# Mutating a minibinder against HypA

The site on the archaeal hydrogenase maturation factor HypA posed a mixed chemical problem. An exposed strand offered backbone hydrogen bonds, while nearby helices presented aromatic and aliphatic side chains among charged and polar ones. A binder had to cover the greasy surfaces without leaving buried polar groups unpartnered.

Target sequence: MHEFSVMGQIVDSILEEAKKRQATKVESVDLELGDYTMLGEEQLRFAFQVLTKDTILANAALNVKHLKGRVKCRCGYDGNVPVGDDTLHKIAPILECPKCKGAAEIVEGRECIVRNIRMVVPDV

The starting minibinder, 85 residues long, laid an extended N-terminal loop along the strand and set two helices against the helical face.

Starting sequence: QKILNLDFYWKLKKFSEEIYLKRRGKILIKVRKFLEEMKEEIKKAGGGEKEELEELLEIYEGIVEEEEEEFEEELEEYEEEYLNN

Co-folded model of the target and the binder:
Amino acid sequence: MHEFSVMGQIVDSILEEAKKRQATKVESVDLELGDYTMLGEEQLRFAFQVLTKDTILANAALNVKHLKGRVKCRCGYDGNVPVGDDTLHKIAPILECPKCKGAAEIVEGRECIVRNIRMVVPDV
Amino acid sequence: QKILNLDFYWKLKKFSEEIYLKRRGKILIKVRKFLEEMKEEIKKAGGGEKEELEELLEIYEGIVEEEEEEFEEELEEYEEEYLNN
């Protein structure tokens, strides 16, 4: 499972940025999660809780926005392919083209992006 | 004090397999410490709160056991590939 490794990088990066700004608390983190990352939101939230304990991120809200995936196929298909829970946590999923049933190429939806961070900083 | 809304654009970094495995090992230590602290909290809790925490702990323990097994397998594969030569 990749959720703990991904969240570990996220938390480390946020704490590093917060230190640069002398933040005393982080109130919220906005996470954009691509549909084709195959990462579970519930597991990511658990990892966030564990890895932020006893840090300035403790009890911060984790706001998750899902990003739509997009595939292209040699047959000309270009669009979304839904993913079910049975593909969750797979490292390199193969998505079938809904038109020709061949292997489709993922062109969007593999992103995991930290966007907005709301934090409490000292007045200067 | 003031509130800062930081537009922070960060994307997942790729690490070498060695660095990736080292980071996973450190994370699993923190996760296990979290579960041990949760077990101590359960001992102090009562009533419905205790039952809720026990149910949650069971779920978390299953997730962590699976993650530890995957880590041990990946670590063994890395050691065989790079340390046998």

None of these binders was made or assayed, so all structures and outcomes are predictions. Each round mutated the running best, initially the starting design, and was compared with it.

## Round 1: Y60L

Y60L was predicted to weaken binding. On the binder's second helix, Y60 had rested against target F46 and hydrogen-bonded to target Q49. Leucine has neither the ring nor the hydroxyl, a plausible reason for the loss, although the mutant could not be placed reliably enough to read its contacts. The starting design remained the running best.

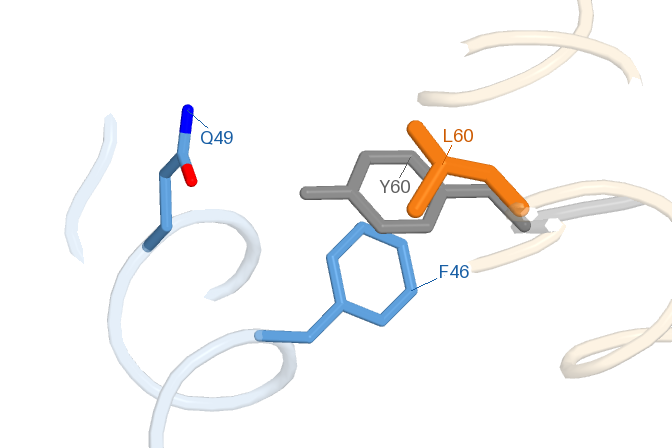
Binder mutation Y60L beside target F46 and Q49, with the old side chain in gray, the new one in orange and target residues in blue. These views use one predicted model apiece and draw its polar contacts as dashes; the text counts only contacts that most of the models share.

## Round 2: L4W and N5G

Computed affinity following L4W and N5G turned out about the same. In the binder's loop, tryptophan kept L4's backbone hydrogen bond to target M119 and its contact with V121, but gave up the packing against R21 and M119. Binder position 5 only grazed the strand before and after. Backbone pairing may have mattered more here than side-chain shape. Neither mutation was kept.

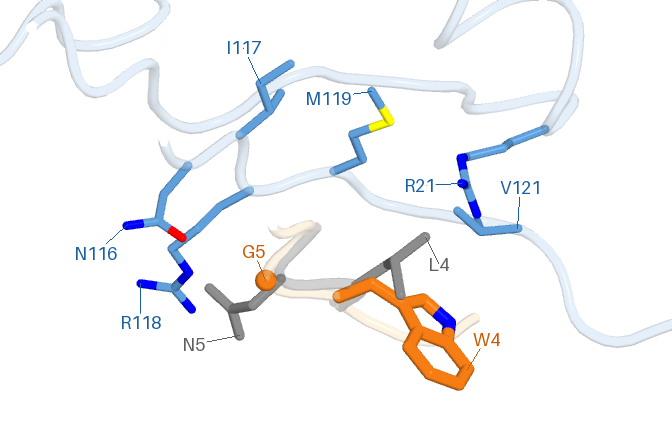
L4W and N5G with target R21, N116, I117, R118, M119 and V121.

## Round 3: L4K and R23A

As far as predicted binding went, L4K with R23A was detrimental. The first put a charge where the binder's leucine had met target R21, M119 and V121. The second removed a salt bridge from the binder's first helix to target D12. Either could have hurt, and the modelled placement was too uncertain to say more. Both were discarded.

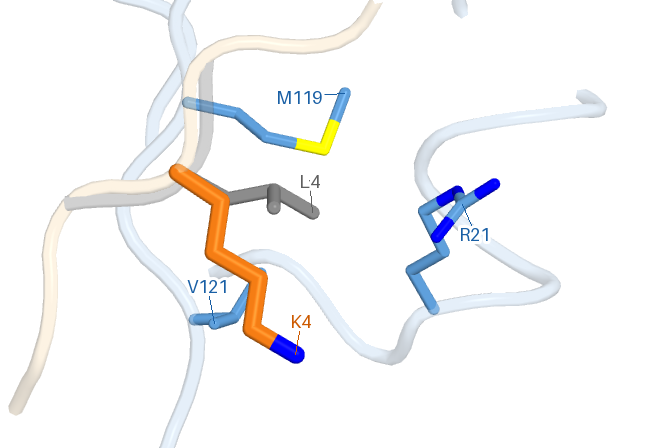
L4K with target R21, M119 and V121.

## Round 4: L12P

The prediction was that L12P strengthened binding. Leucine in this loop position had touched target V6 and Q9, whereas proline met target C112. Nearby, new backbone hydrogen bonds joined binder L6 to target N116 and binder Y9 to target V114, although binder K30 lost contact with target L51. Proline restricts the backbone, so it may have held the loop in a shape suited to strand pairing. This design became the running best.

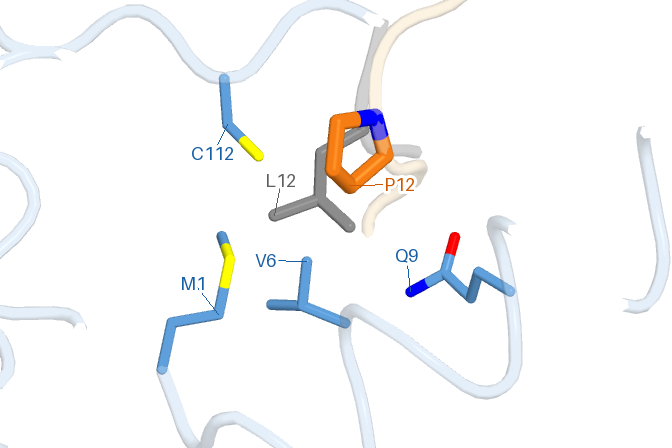
L12P with target M1, V6, Q9 and C112.

## Round 5: V31A and E67K

Modelled affinity after V31A and E67K came out higher. On the binder's first helix, alanine kept valine's contacts with target F46 and V50 but no longer reached target F4, which binder L28 now touched. On the second helix, E67 had merely brushed target H2, while K67 formed a salt bridge with target E3 and lay against F4. Lysine suits such a boundary, having a hydrocarbon stem and a charged tip, but the credit could not be divided. Both mutations were carried forward.

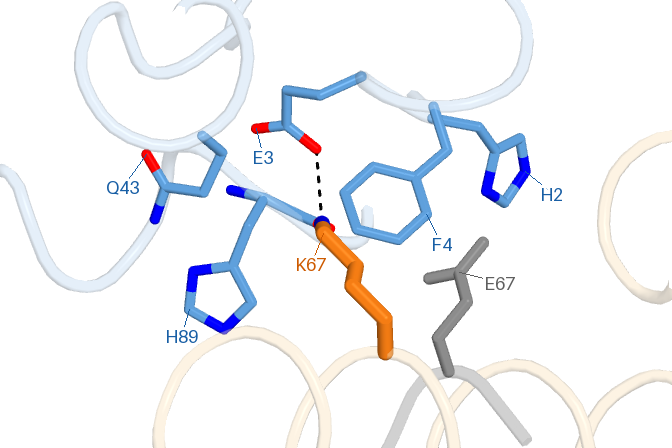
E67K with target H2, E3, F4, Q43 and H89.

## Round 6: Q1N and L6V

For predicted binding, Q1N with L6V was essentially neutral. At the binder's tip, asparagine added a contact with target V121. Valine traded target E17 for M119, which binder L4 stopped leaning on, and retained the R21 contact and the backbone bond to target I117. The loop seemed to have simply redistributed its packing, and the running best stood.

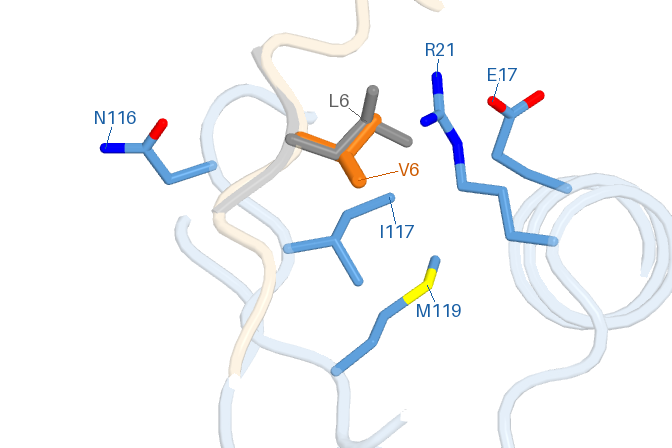
L6V with target E17, R21, N116, I117 and M119.

## Round 7: F8W and K67L

F8W with K67L was predicted to weaken binding greatly. In the loop, tryptophan retained phenylalanine's contacts and also reached the surfaces of target I14 and R115. Leucine touched target M1 and F4 but could not keep the salt bridge to E3. Elsewhere, binder K11 gained a salt bridge to target E111, while binder D7, R24 and I27 lost their links to target R115, H2 and L51, respectively. The additions apparently failed to offset the losses, and both mutations were dropped.

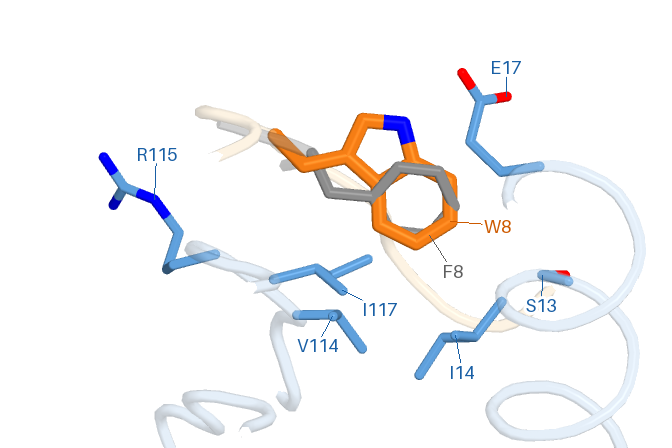
F8W with target S13, I14, E17, V114, R115 and I117.

## Round 8: F8Y and K67Y

Expected affinity following F8Y and K67Y was lower. Binder Y8 kept the backbone pairing with target R115 but lost contact with S13. Binder Y67 still met target F4, without the salt bridge to E3, and the first helix lost contacts with target H2, F4 and F46. Removal of the lysine's charge was a possible cause shared with round 7, though position 8 changed both times. Neither mutation was retained.

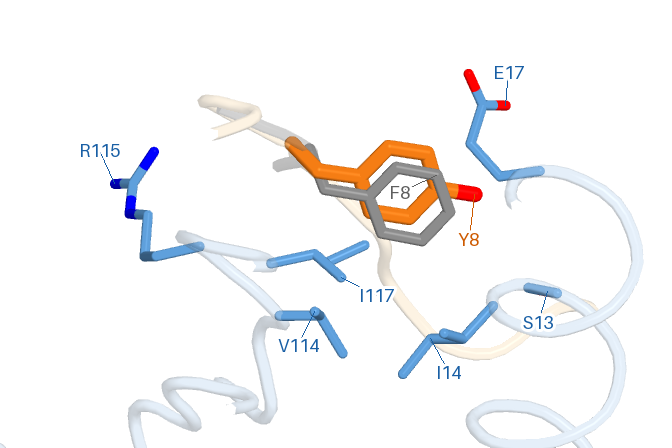
F8Y with target S13, I14, E17, V114, R115 and I117.

## Round 9: Y20T

As far as modelled binding went, Y20T was detrimental. The tyrosine on the binder's first helix had leaned against target S5, but the shorter threonine found no lasting partner. The salt bridge from binder R23 to target D12 also disappeared, as did contacts from binder F15 and R24, despite some gains along the loop. The large ring may have helped seat its neighbours, and Y20 stayed.

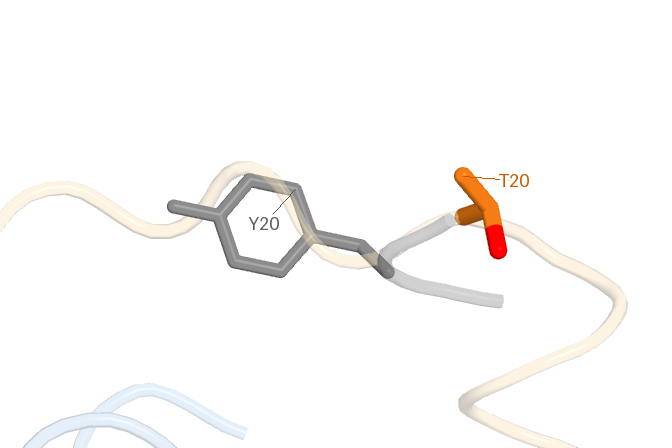
Y20T, with the old binder laid onto the new pose and no target residue close enough to draw.

## Round 10: L28Y

The prediction for L28Y was much weaker binding. Both side chains reached target F4 from the binder's first helix. With tyrosine, binder A31 lost contact with target F46, and binder E74 gained a hydrogen bond to target H2. These modest changes did not explain so large a drop, though a bulkier, more polar residue may have fitted poorly. L28 was kept.

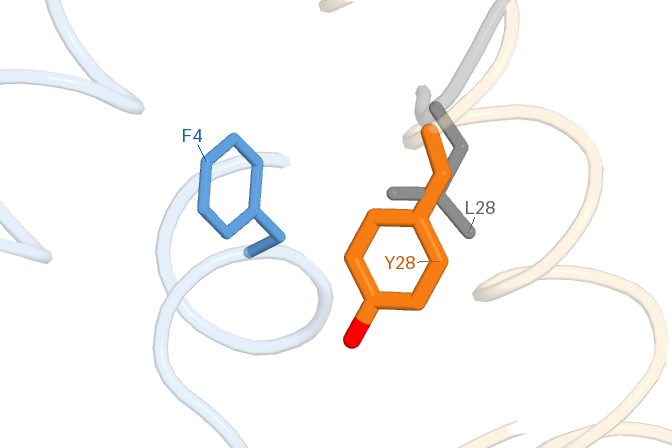
L28Y with target F4.

## Round 11: W10K and R24F

Computed affinity following W10K and R24F turned out higher. The loop's tryptophan had nestled among target Q9, I10, S13 and V114, hydrogen-bonding to S13 and the V114 backbone, whereas lysine only skimmed C112 and I113. Binder K2 and D7 also lost their links to target V121 and R115. On the first helix, however, position 24 exchanged a contact with target H2 for one with the aromatic F4. Covering that ring may have outweighed the losses, but neither mutation was tried alone. Both entered the running best.

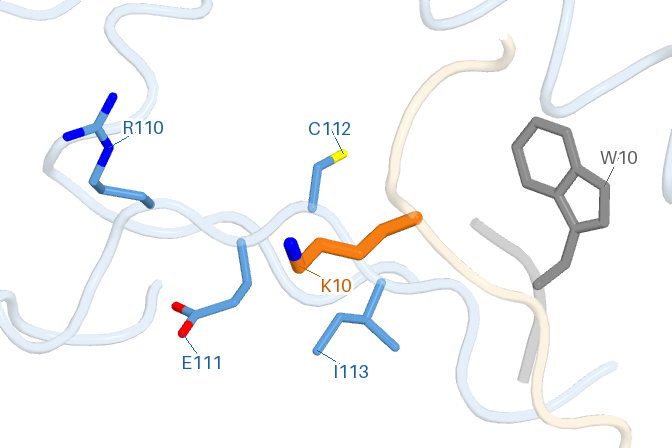
W10K with target R110, E111, C112 and I113, the old binder laid onto the new pose.

## Round 12: K13L and Y60W

In terms of predicted binding, K13L with Y60W was harmful. The loop's backbone hydrogen bond from position 13 to target Q9 gave way to a faint contact. Tryptophan preserved the packing against target F46 but lost the hydrogen bond to Q49. Either missing bond could have mattered, even though binder K2 regained target V121. The pair was set aside.

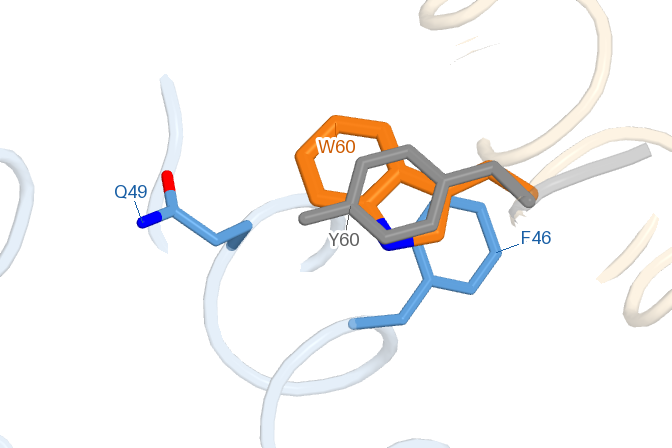
Y60W with target F46 and Q49.

## Round 13: Y60E and K67E

Y60E with K67E was expected to weaken binding sharply. Binder E60 placed a carboxylate beside the nonpolar target F46 and made no bond to Q49. Binder E67 hydrogen-bonded to target H2 and still touched F4, but now brought a negative charge close to target E3. Repulsion in place of a salt bridge probably added to the cost of losing the tyrosine. The running best was unchanged.

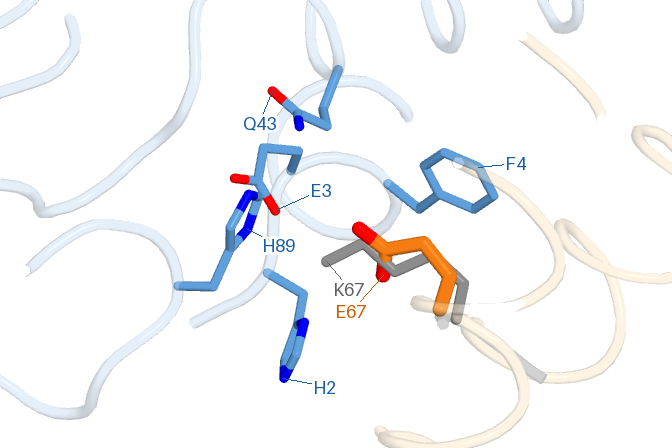
K67E with target H2, E3, F4, Q43 and H89.

## Round 14: P12L and K13S

Modelled affinity after P12L and K13S was far lower. The loop's proline, by now resting against target M1, gave way to a leucine touching target V6, Q9, I10 and C112. Serine kept the backbone bond to Q9, so the contacts did not account for the drop. A more flexible loop would agree with round 4, but K13S might also have contributed. Both were rejected.

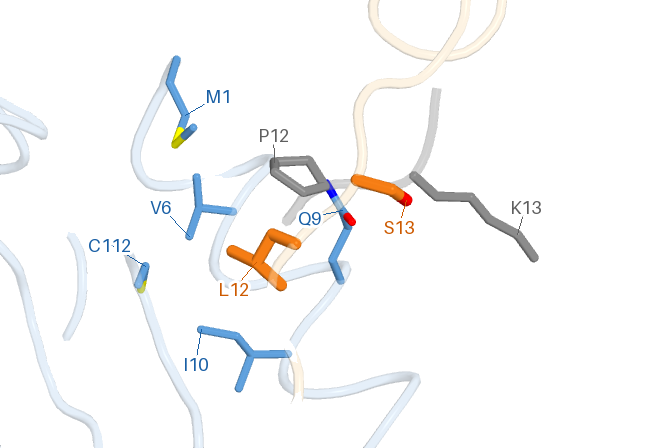
P12L and K13S with target M1, V6, Q9, I10 and C112.

## Round 15: Q1N and E70I

As far as computed binding went, Q1N with E70I was roughly neutral. Asparagine added a contact with target V121 and a backbone hydrogen bond to D123. On the second helix, isoleucine lost glutamate's hydrogen bond to target H2 and found no stable replacement. The effects may have cancelled, or both may have been small. Neither mutation was adopted.

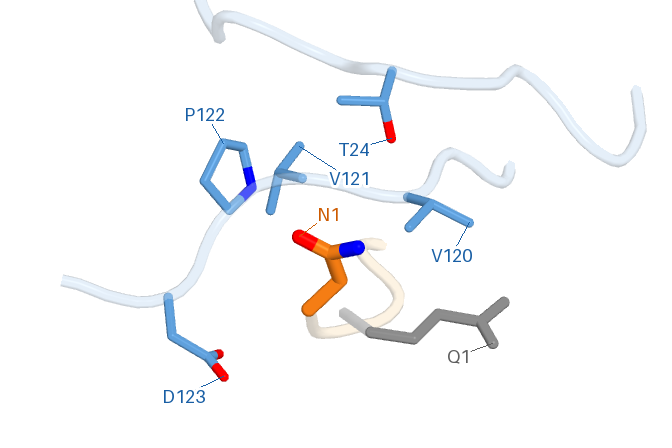
Q1N with target T24, V120, V121, P122 and D123, the old binder laid onto the new pose.

## Round 16: K13S and Y60F

K13S with Y60F was predicted to weaken binding severely. Serine again preserved the backbone bond to target Q9. Phenylalanine stayed against target F46 but lacked the hydroxyl for Q49, while binder I63 gained a contact with target E42. The missing hydroxyl fitted the other results at position 60, yet K13S had also featured in the large drop of round 14, so the blame remained uncertain. Neither was kept.

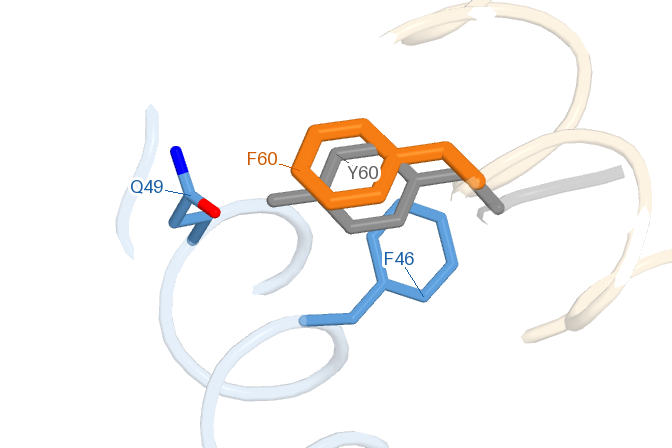
Y60F with target F46 and Q49.

## The final design

The overall best was the design from round 11, carrying W10K, L12P, R24F, V31A and E67K. It was predicted to bind far better than the start, and its interface was modelled with confidence.

Final sequence: QKILNLDFYKKPKKFSEEIYLKRFGKILIKARKFLEEMKEEIKKAGGGEKEELEELLEIYEGIVEEKEEEFEEELEEYEEEYLNN

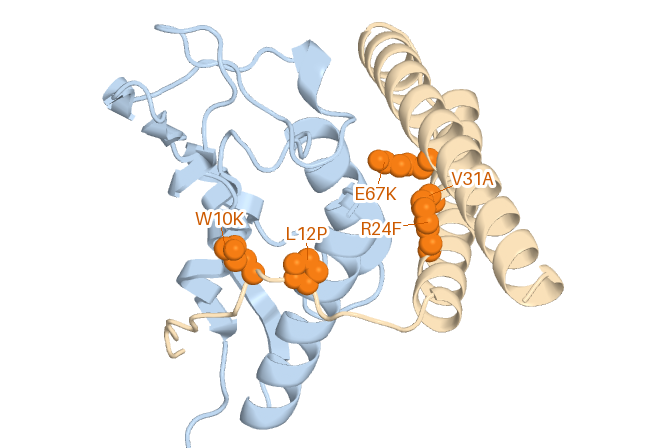
The whole final complex, with the target in pale blue, the binder in pale orange and side chains that differ from the start as orange spheres.

## What HypA wants from a binder

The predictions favored nonpolar cover for target F4, F46 and V50, supplied by binder F24, I27, L28, A31, F34, L35, I63 and V64. At the rim of this patch, they favored side chains combining packing with a polar interaction: binder Y60 for target F46 and Q49, and binder K67 for target F4 and E3. Every design replacing either fared worse, although position 67 was never changed alone. Binder Y20 was preferred to threonine, perhaps because it supported the nearby salt bridge from binder R23 to target D12.

Along the target strand, the favored designs had a loop with hydrophobic residues at binder positions 4, 6 and 8, followed by proline at 12 and lysine at 13. Positions 1, 4, 5 and 6 tolerated some uncharged substitutions, and tryptophan at 10 was dispensable, at least alongside R24F.

The predictions argued most directly against leucine at binder position 12 or 60, threonine at 20 and tyrosine at 28. Paired mutations also suggested avoiding a negative charge at 67, a larger ring at 8 and the replacement of K13.